Biochemist: The target is a LytTR family DNA-binding domain-containing protein from Pseudomonas: MDGITCTKGRGKPQQLPLSAFCYFKADSKYVVGFDDGGQEYLMGHLTTLKTLKDAHPELVATHRSYLAARPITAVEKAWGGGLFAKGDNFQIPISRRYAPAIRALARQN

The starting antibody Fv is: VH: EVQLVESGGGLVQPGGSLRLSCAASGFTFSRYYMHWVRQAPGKGLEWVAATYPSDGSTTYADSVKGRFTISADTSKNTAYLQMNSLRAEDTAVYYCARALGASPLYLAYWGQGTLVTVSS VL: DIQMTQSPSSLSASVGDRVTITCRASQSIGNFLAWYQQKPGKAPKLLIYSASNLQSGVPSRFSGSRSGTDFTLTISSLQPEDFATYYCQQSYSDSTFGQGTKVEIK

In silico complex, binder last:
Amino acid sequence: MDGITCTKGRGKPQQLPLSAFCYFKADSKYVVGFDDGGQEYLMGHLTTLKTLKDAHPELVATHRSYLAARPITAVEKAWGGGLFAKGDNFQIPISRRYAPAIRALARQN
Amino acid sequence: EVQLVESGGGLVQPGGSLRLSCAASGFTFSRYYMHWVRQAPGKGLEWVAATYPSDGSTTYADSVKGRFTISADTSKNTAYLQMNSLRAEDTAVYYCARALGASPLYLAYWGQGTLVTVSS
Amino acid sequence: DIQMTQSPSSLSASVGDRVTITCRASQSIGNFLAWYQQKPGKAPKLLIYSASNLQSGVPSRFSGSRSGTDFTLTISSLQPEDFATYYCQQSYSDSTFGQGTKVEIK
Repeated sequence: MDGITCTKGRGKPQQLPLSAFCYFKADSKYVVGFDDGGQEYLMGHLTTLKTLKDAHPELVATHRSYLAARPITAVEKAWGGGLFAKGDNFQIPISRRYAPAIRALARQN
Repeated sequence: EVQLVESGGGLVQPGGSLRLSCAASGFTFSRYYMHWVRQAPGKGLEWVAATYPSDGSTTYADSVKGRFTISADTSKNTAYLQMNSLRAEDTAVYYCARALGASPLYLAYWGQGTLVTVSS
Repeated sequence: DIQMTQSPSSLSASVGDRVTITCRASQSIGNFLAWYQQKPGKAPKLLIYSASNLQSGVPSRFSGSRSGTDFTLTISSLQPEDFATYYCQQSYSDSTFGQGTKVEIK
């Protein structure tokens, strides 16, 4: 019922539960959701990271272009020296603005 | 369909330079990490470098730091590996690979490789 | 630097055998481990990602598991086309491959 409307490739719109996604990324004027297997799903034209986070408060912003959809359990430098938020099946960047909050979350998880 | 095609391999003398290219198609190039992995004849796989074309970030294995430079040109959907100060131990087949998703993780798609031979 | 130690370095088995290959990480890497198959003259092929997730198009006889820093690739019933070298790869911090396991079919 609480599905997220998205499109895989040239396919038709479908509904997937939030649990299908590891993270979301803003890419130009679109938002893309990624599942465990790296499959990308395009969100609707009116969807932003803000509208997603408003609808799903459990999502965690790590970067102006990223929301984590799964628990963050570690924060470490990797992949070129930037900070990455890590959880099961994902590593996404953390911008300087978000780092203190994400570190605190990782300690709690 | 995702396709990766490496080119630019060949014979080069020690101390020389060579640039490899990886032409990519079938996906949004800027959205995925690109990797180089090499394999010396009869040996195992060795990760070399990764780049994120969207922001130009790069990371390297210790064995190539300071000698190799990975880069990407999003207007040409192409990743590059500039190899300088080549040594005999750099002789290998060089593969480009794309990460499974927008994280740098898991190499889901591979090219067929290009051979670099460093020999006098 | 995270070291990945694979064992055995080679093995011989018959069609239908259960084959087990292990990989040990020098530190905790969570589930950030993948398994690859490589046949002679070919590029590697991703089999398992995130320790236990089967990549699309990979036969269900392949499976992966984790116990702490020990990871196992299992082929439940070896087939002739499974003759190959298998590699593990950590992606917790940058990337490191194990040294490989060559599987020969008798």

Structural biologist: All structures and effects on binding here are computed predictions, untested by experiment.

Biochemist: Take L:D94P first, with H: and L: marking the antibody's sequentially numbered heavy and light chains, and target residues left unprefixed. What does that swap do?

Structural biologist: It ranks about the same, so the starting design remains the running best. Aspartate hydrogen-bonds to the backbone of W79, whereas proline rests against that residue. The pose also shifts, with gains and losses elsewhere that may cancel out.

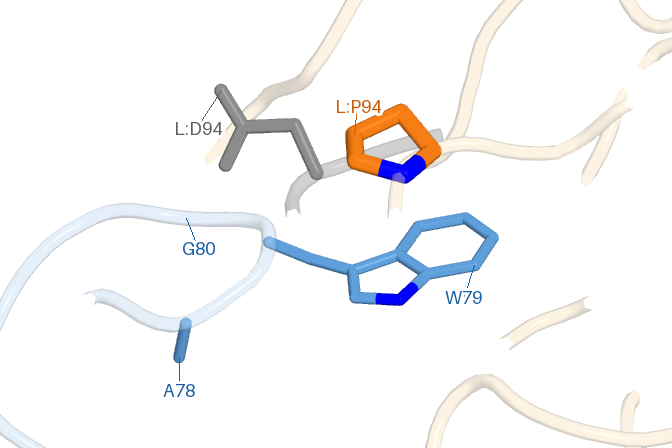
L:D94P beside A78, W79 and G80, with the old side chain gray, the new one orange and target residues blue. In every panel, a dashed line is a polar contact in that particular model; some don't hold up in repeat predictions, and the text doesn't count them.

Biochemist: What about H:T59A + L:Y49E?

Structural biologist: The pair ranks far worse. H:T59 lay against W79, and L:Y49 covered D36 and G37 while bonding to the G37 backbone. The variant has no reliable pose. Glutamate near D36 could be repelled, but the two swaps can't be judged separately.

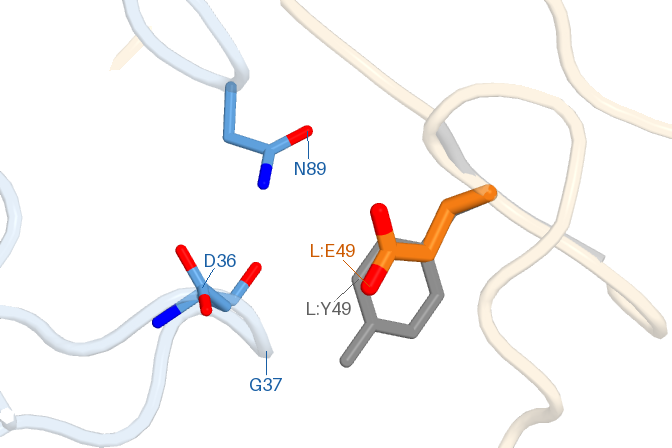
L:Y49E with D36, G37 and N89, the variant overlaid on the earlier pose.

Biochemist: How does L:Y92N + L:D94Q fare?

Structural biologist: The modelled interface improves greatly, making this the running best. In CDR-L3, L:N92 gives up tyrosine's contacts with E76, keeps the backbone hydrogen bonds to K86 and Q91, and replaces packing against K86 with another hydrogen bond. L:Q94 loses aspartate's bond to W79 and only grazes it. Nearby, L:S91 meets W79, L:S93 meets A78 and L:N31 bonds to D88. The loop may fit more closely, though this round can't divide the credit.

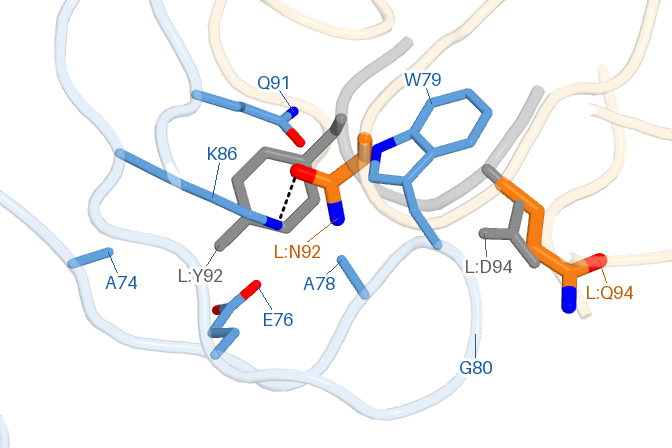
L:Y92N + L:D94Q among target residues including E76, W79, K86 and Q91.

Biochemist: And L:N53R on top of that?

Structural biologist: It ranks better and is carried forward. Asparagine at this CDR-L2 position hardly reached N89. Arginine lies against D36 and N89 and forms salt bridges with D36 and D88, so a long, positive side chain seems to suit this acidic patch.

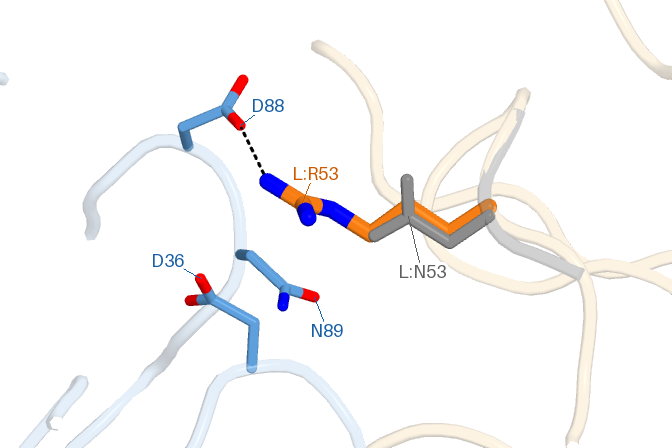
L:N53R with D36, D88 and N89.

Biochemist: What comes of H:T58V + H:L105I?

Structural biologist: The ranking hardly moves, and neither swap is kept. H:V58 is as peripheral to W79 and G80 as threonine was. In CDR-H3, H:I105 preserves leucine's packing with F90 and Q91 and adds W79, suggesting that a similar aliphatic side chain can do the same job.

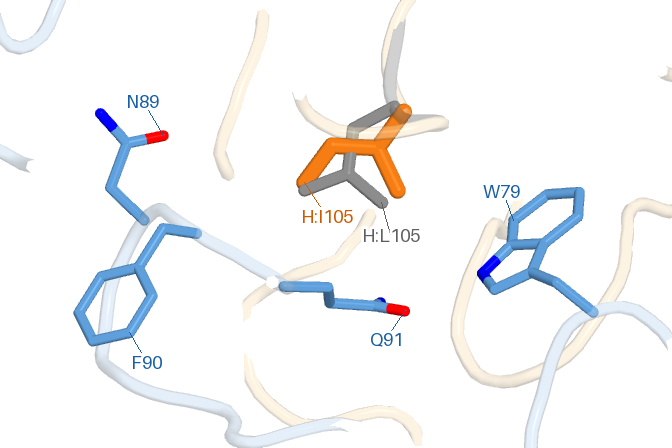
H:L105I with W79, N89, F90 and Q91.

Biochemist: What happens with L:R53K?

Structural biologist: By the model, it is about as likely to bind, so arginine stays. Lysine retains the salt bridges to D36 and D88, although it loses the N89 contact and sits near the positive R70. That points to charge as the useful feature here.

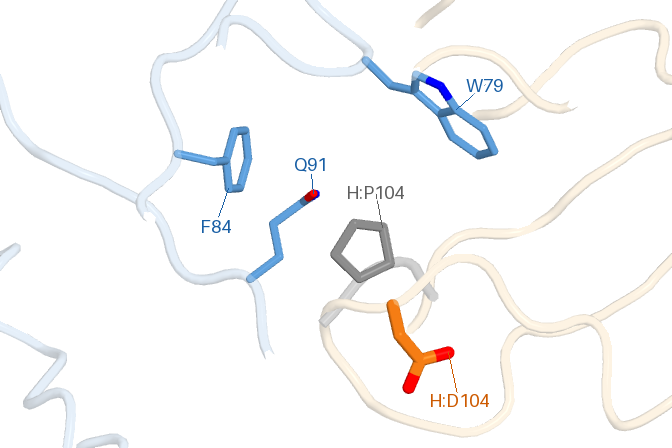
L:R53K with D36, R70, D88 and N89.

Biochemist: And H:P104D, in CDR-H3?

Structural biologist: That ranks far worse. Proline nestles against W79 and F84, and with aspartate the antibody can't be placed with confidence. Burying a charge against aromatic rings is probably costly, as may be losing proline's hold on the loop's shape.

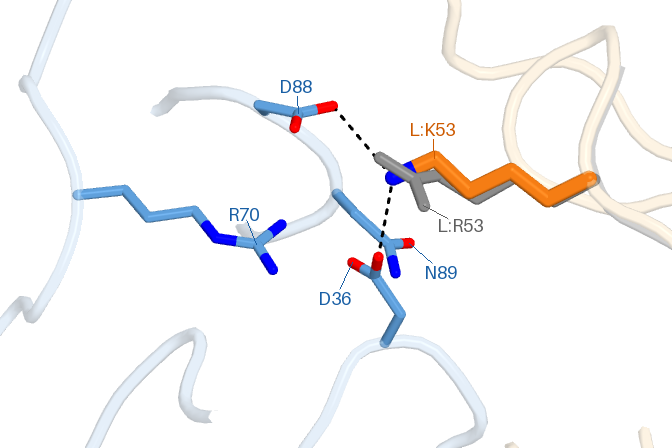
H:P104D with W79, F84 and Q91.

Biochemist: What does the reversal L:N92Y do?

Structural biologist: The design becomes much less likely to bind, by the model. Asparagine bonded to K86 and, through its backbone, to K86 and Q91, while tyrosine yields no dependable pose. This isolates L:N92 as valuable in the running best. The starting design accommodated tyrosine, so the surrounding sequence probably matters too.

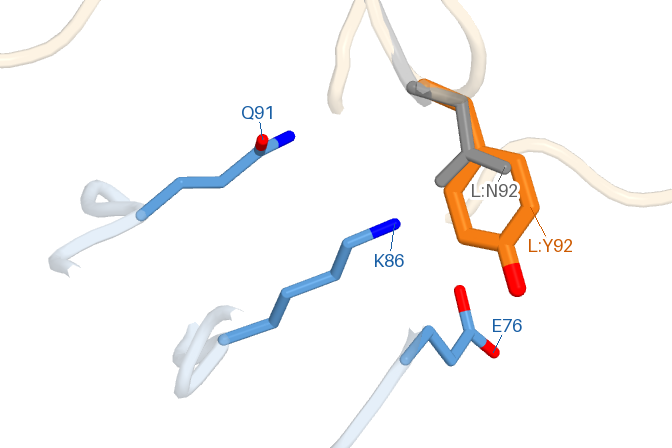
L:N92Y with E76, K86 and Q91, the variant overlaid on the earlier pose.

Biochemist: How about H:P104E?

Structural biologist: It ranks far below the running best. No trustworthy pose emerges to show what replaces proline's contacts with W79 and F84. Glutamate's extra length apparently does nothing to solve the problem seen with aspartate.

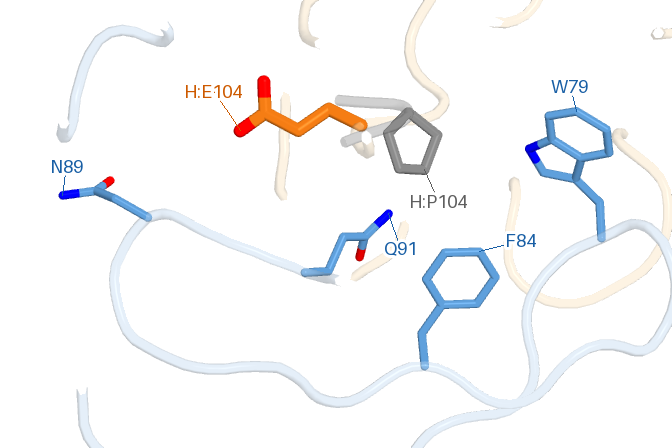
H:P104E with W79, F84, N89 and Q91.

Biochemist: And H:P104V?

Structural biologist: This too ranks far worse, with its placement uncertain. Valine is small and nonpolar, so charge alone can't explain the results at this position. I'd infer that proline's ring, or the backbone shape it imposes, is what fits W79 and F84.

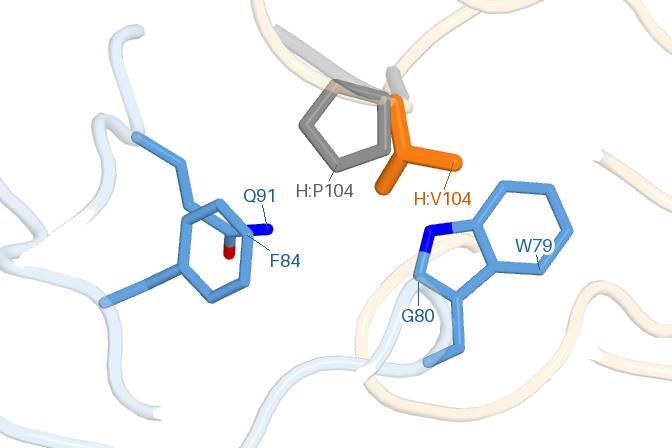
H:P104V with W79, G80, F84 and Q91.

Biochemist: What is the result of H:R31M + L:F32N?

Structural biologist: The modelled interface deteriorates sharply. Methionine in CDR-H1 touches K25, D27, V32 and F34 but can't make arginine's salt bridges to D27 and E40. In CDR-L1, asparagine offers a hydrogen bond to Q91 where phenylalanine spread across K86, F90 and Q91. The lost charge pairing, the lost aromatic surface or both could be responsible.

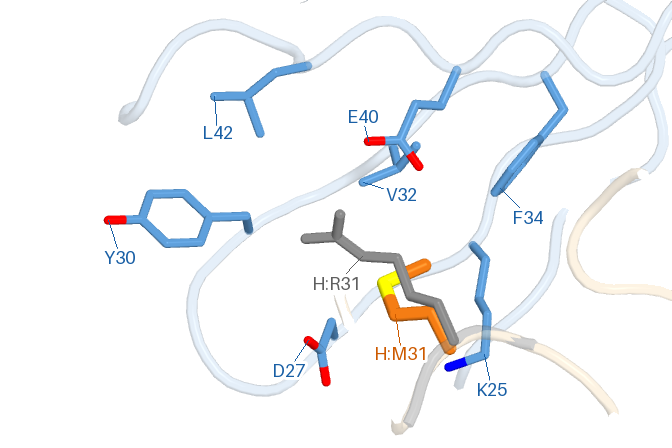
H:R31M among target residues including K25, D27, V32, F34 and E40.

Biochemist: Where does H:A50Y + H:L105S land?

Structural biologist: It ranks much worse, and the prediction settles on no clear pose. H:A50 sat against W79, where tyrosine may lack room. Serine would remove most of the nonpolar surface that H:L105 presented to F90 and Q91. Either explanation is tentative, since the swaps come together.

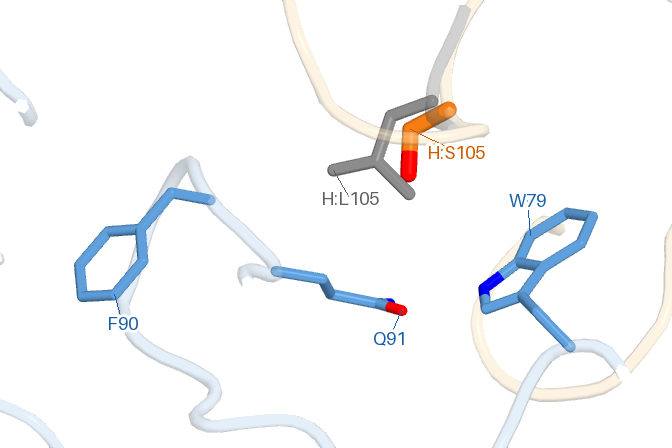
H:L105S with W79, F90 and Q91, the variant overlaid on the earlier pose.

Biochemist: And H:L105F + L:Y49N?

Structural biologist: By the model, that pair is far less likely to bind. H:F105 keeps leucine's contact with Q91 but loses F90, despite being larger. L:N49 only brushes G37, where tyrosine covered D36 and G37. Further off, H:R31 loses its salt bridge to E40 and H:Y32 leaves F34, so the disturbance seems to spread.

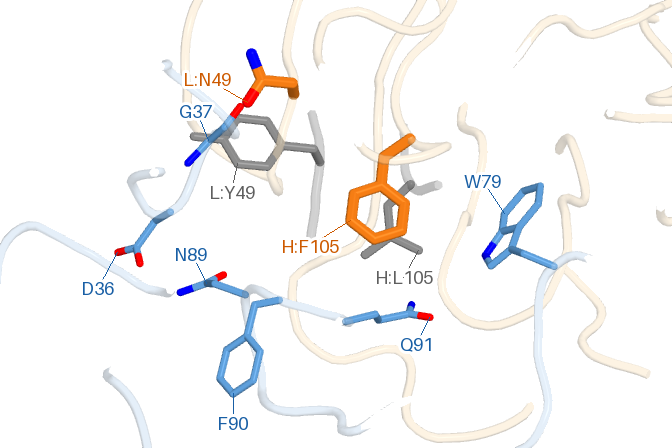
H:L105F + L:Y49N with D36, G37, W79, N89, F90 and Q91.

Biochemist: What do the predictions make of H:Y32R + H:T59L?

Structural biologist: They rank it far worse. H:Y32 lay against F34 and hydrogen-bonded to E40. Arginine makes a salt bridge to E40 and bonds to the G38 backbone, but gives up F34. H:L59 still touches W79, yet lacks threonine's hydroxyl and its bonds to the W79 and G80 backbone. A new salt bridge apparently doesn't repay the combined losses.

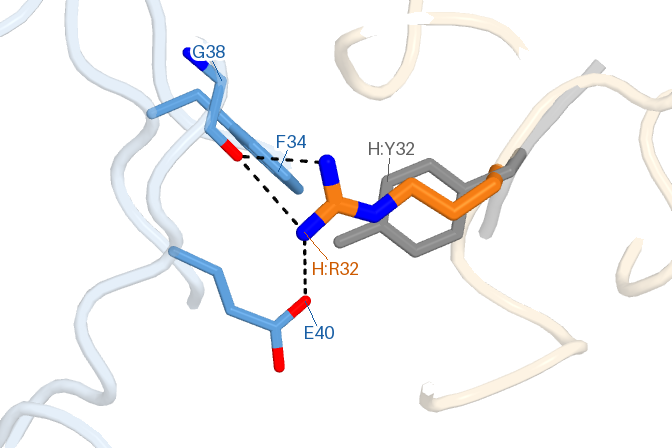
H:Y32R with F34, G38 and E40.

Biochemist: How does the round with H:S103H + L:Q94F go?

Structural biologist: Binding becomes much less likely, by the model. H:S103 bonded to Y23 through its backbone and also to the backbone of Q91, while L:Q94 rests against W79 in the running best. Both replacements bring rings that might crowd the interface, but without a credible pose that is conjecture.

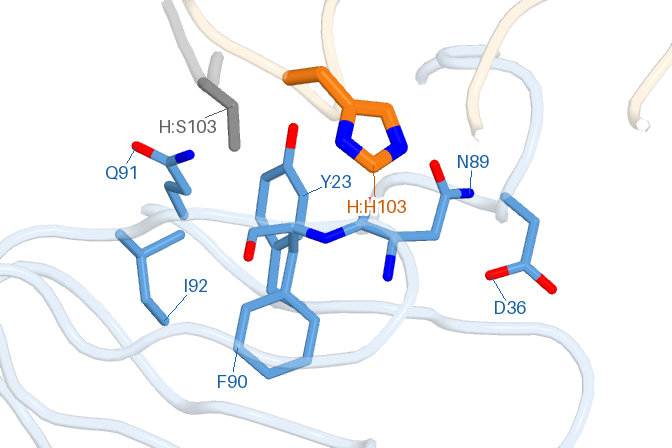
H:S103H with Y23, D36, N89, F90, Q91 and I92, the variant overlaid on the earlier pose.

Biochemist: What about H:Y52D, in CDR-H2?

Structural biologist: It ranks better and becomes the running best. Tyrosine leaned on K25 and hydrogen-bonded to Y66, whereas aspartate has no persistent target contact. Elsewhere, the H:R31 backbone gains a bond to K25 and L:S93 gains one to K86, but L:F32 loses F90 and L:R53 nears the like-charged R70. Negative charge in the neighbourhood of K25 might help, though the contacts don't clearly explain the gain.

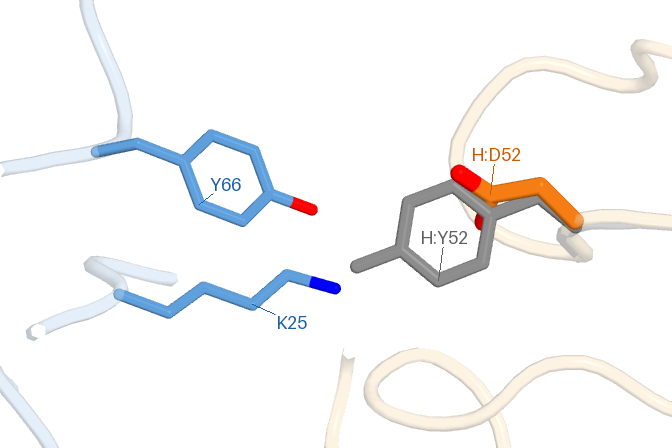
H:Y52D with K25 and Y66.

Biochemist: What follows from H:H35I?

Structural biologist: The modelled interface deteriorates, so histidine stays. It lay against W79, while isoleucine makes no lasting contact. H:A50 also loses W79, and H:S103 its backbone bond to Y23. H:D52 gains a salt bridge to K25, but that seems too little to offset the looser fit around the tryptophan.

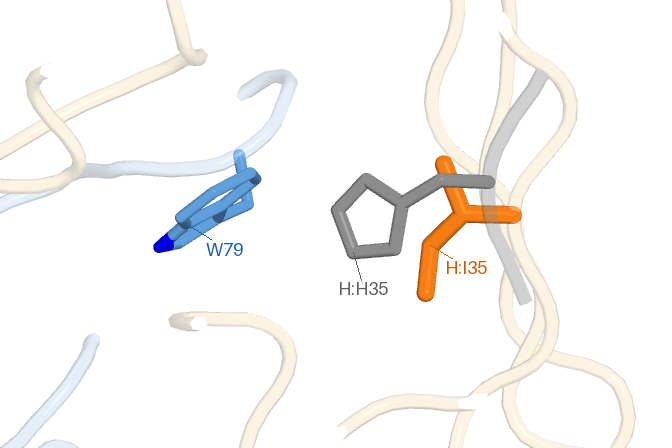
H:H35I with W79.

Biochemist: And H:A102F?

Structural biologist: It ranks far worse. Alanine tucked against Y23 and F34, with a backbone hydrogen bond to Y23. Phenylalanine instead lies along D36, G37, G38 and N89, and L:R53 loses its packing with D36. The ring probably can't fit where the methyl group did.

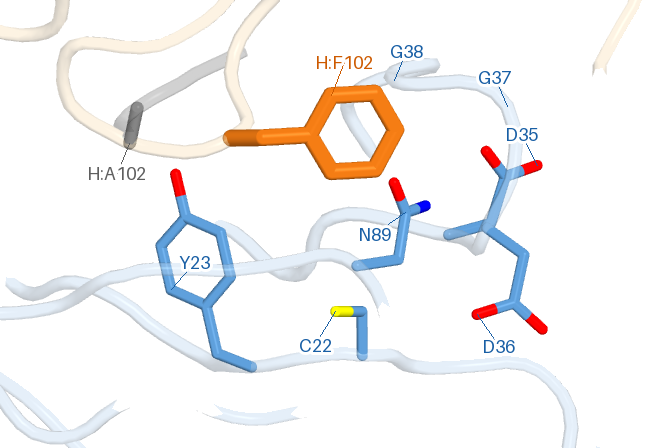
H:A102F among target residues including Y23, D36, G37, G38 and N89, the old binder overlaid on the new pose.

Biochemist: Which design is best overall?

Structural biologist: The one carrying H:Y52D + L:N53R + L:Y92N + L:D94Q, which ranks far better than the start and has a confidently predicted interface. Its sequence is: VH: EVQLVESGGGLVQPGGSLRLSCAASGFTFSRYYMHWVRQAPGKGLEWVAATDPSDGSTTYADSVKGRFTISADTSKNTAYLQMNSLRAEDTAVYYCARALGASPLYLAYWGQGTLVTVSS VL: DIQMTQSPSSLSASVGDRVTITCRASQSIGNFLAWYQQKPGKAPKLLIYSASRLQSGVPSRFSGSRSGTDFTLTISSLQPEDFATYYCQQSNSQSTFGQGTKVEIK

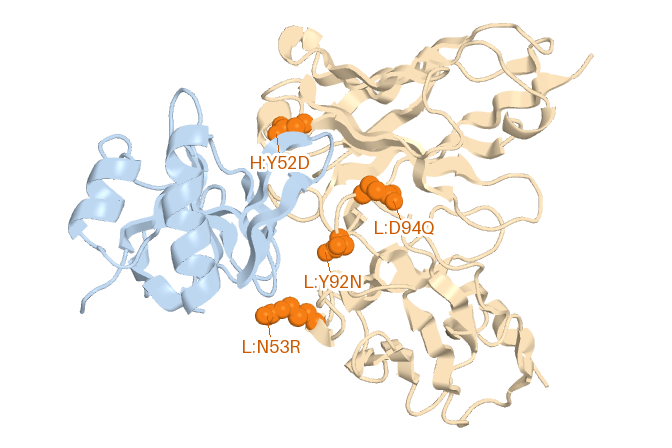
The whole final complex, with the target pale blue, the binder pale orange and side chains that differ from the start as orange spheres.

Biochemist: So what does this target want from a binder?

Structural biologist: The predictions favor a compact CDR-H3 against the target's aromatic residues: small H:A102 and H:S103 at Y23, H:P104 at W79 and F84, and an aliphatic side chain such as H:L105 or isoleucine at F90 and Q91. H:H35, H:A50 and H:T59 complete the setting around W79.

Around that core, they favor a positive residue like L:R53 for D36 and D88, and L:N92 for hydrogen bonds to K86 and Q91. H:D52 is preferred to tyrosine, for unclear reasons, while L:Q94 has no demonstrated benefit of its own. H:R31 at D27 and E40, and the aromatics H:Y32, L:F32 and L:Y49, look worth keeping, though that evidence comes from paired swaps.

They argue against replacing the proline, enlarging H:A102 or loosening the fit around W79, and more tentatively against trading aromatic packing for polar contacts or putting an acid beside D36.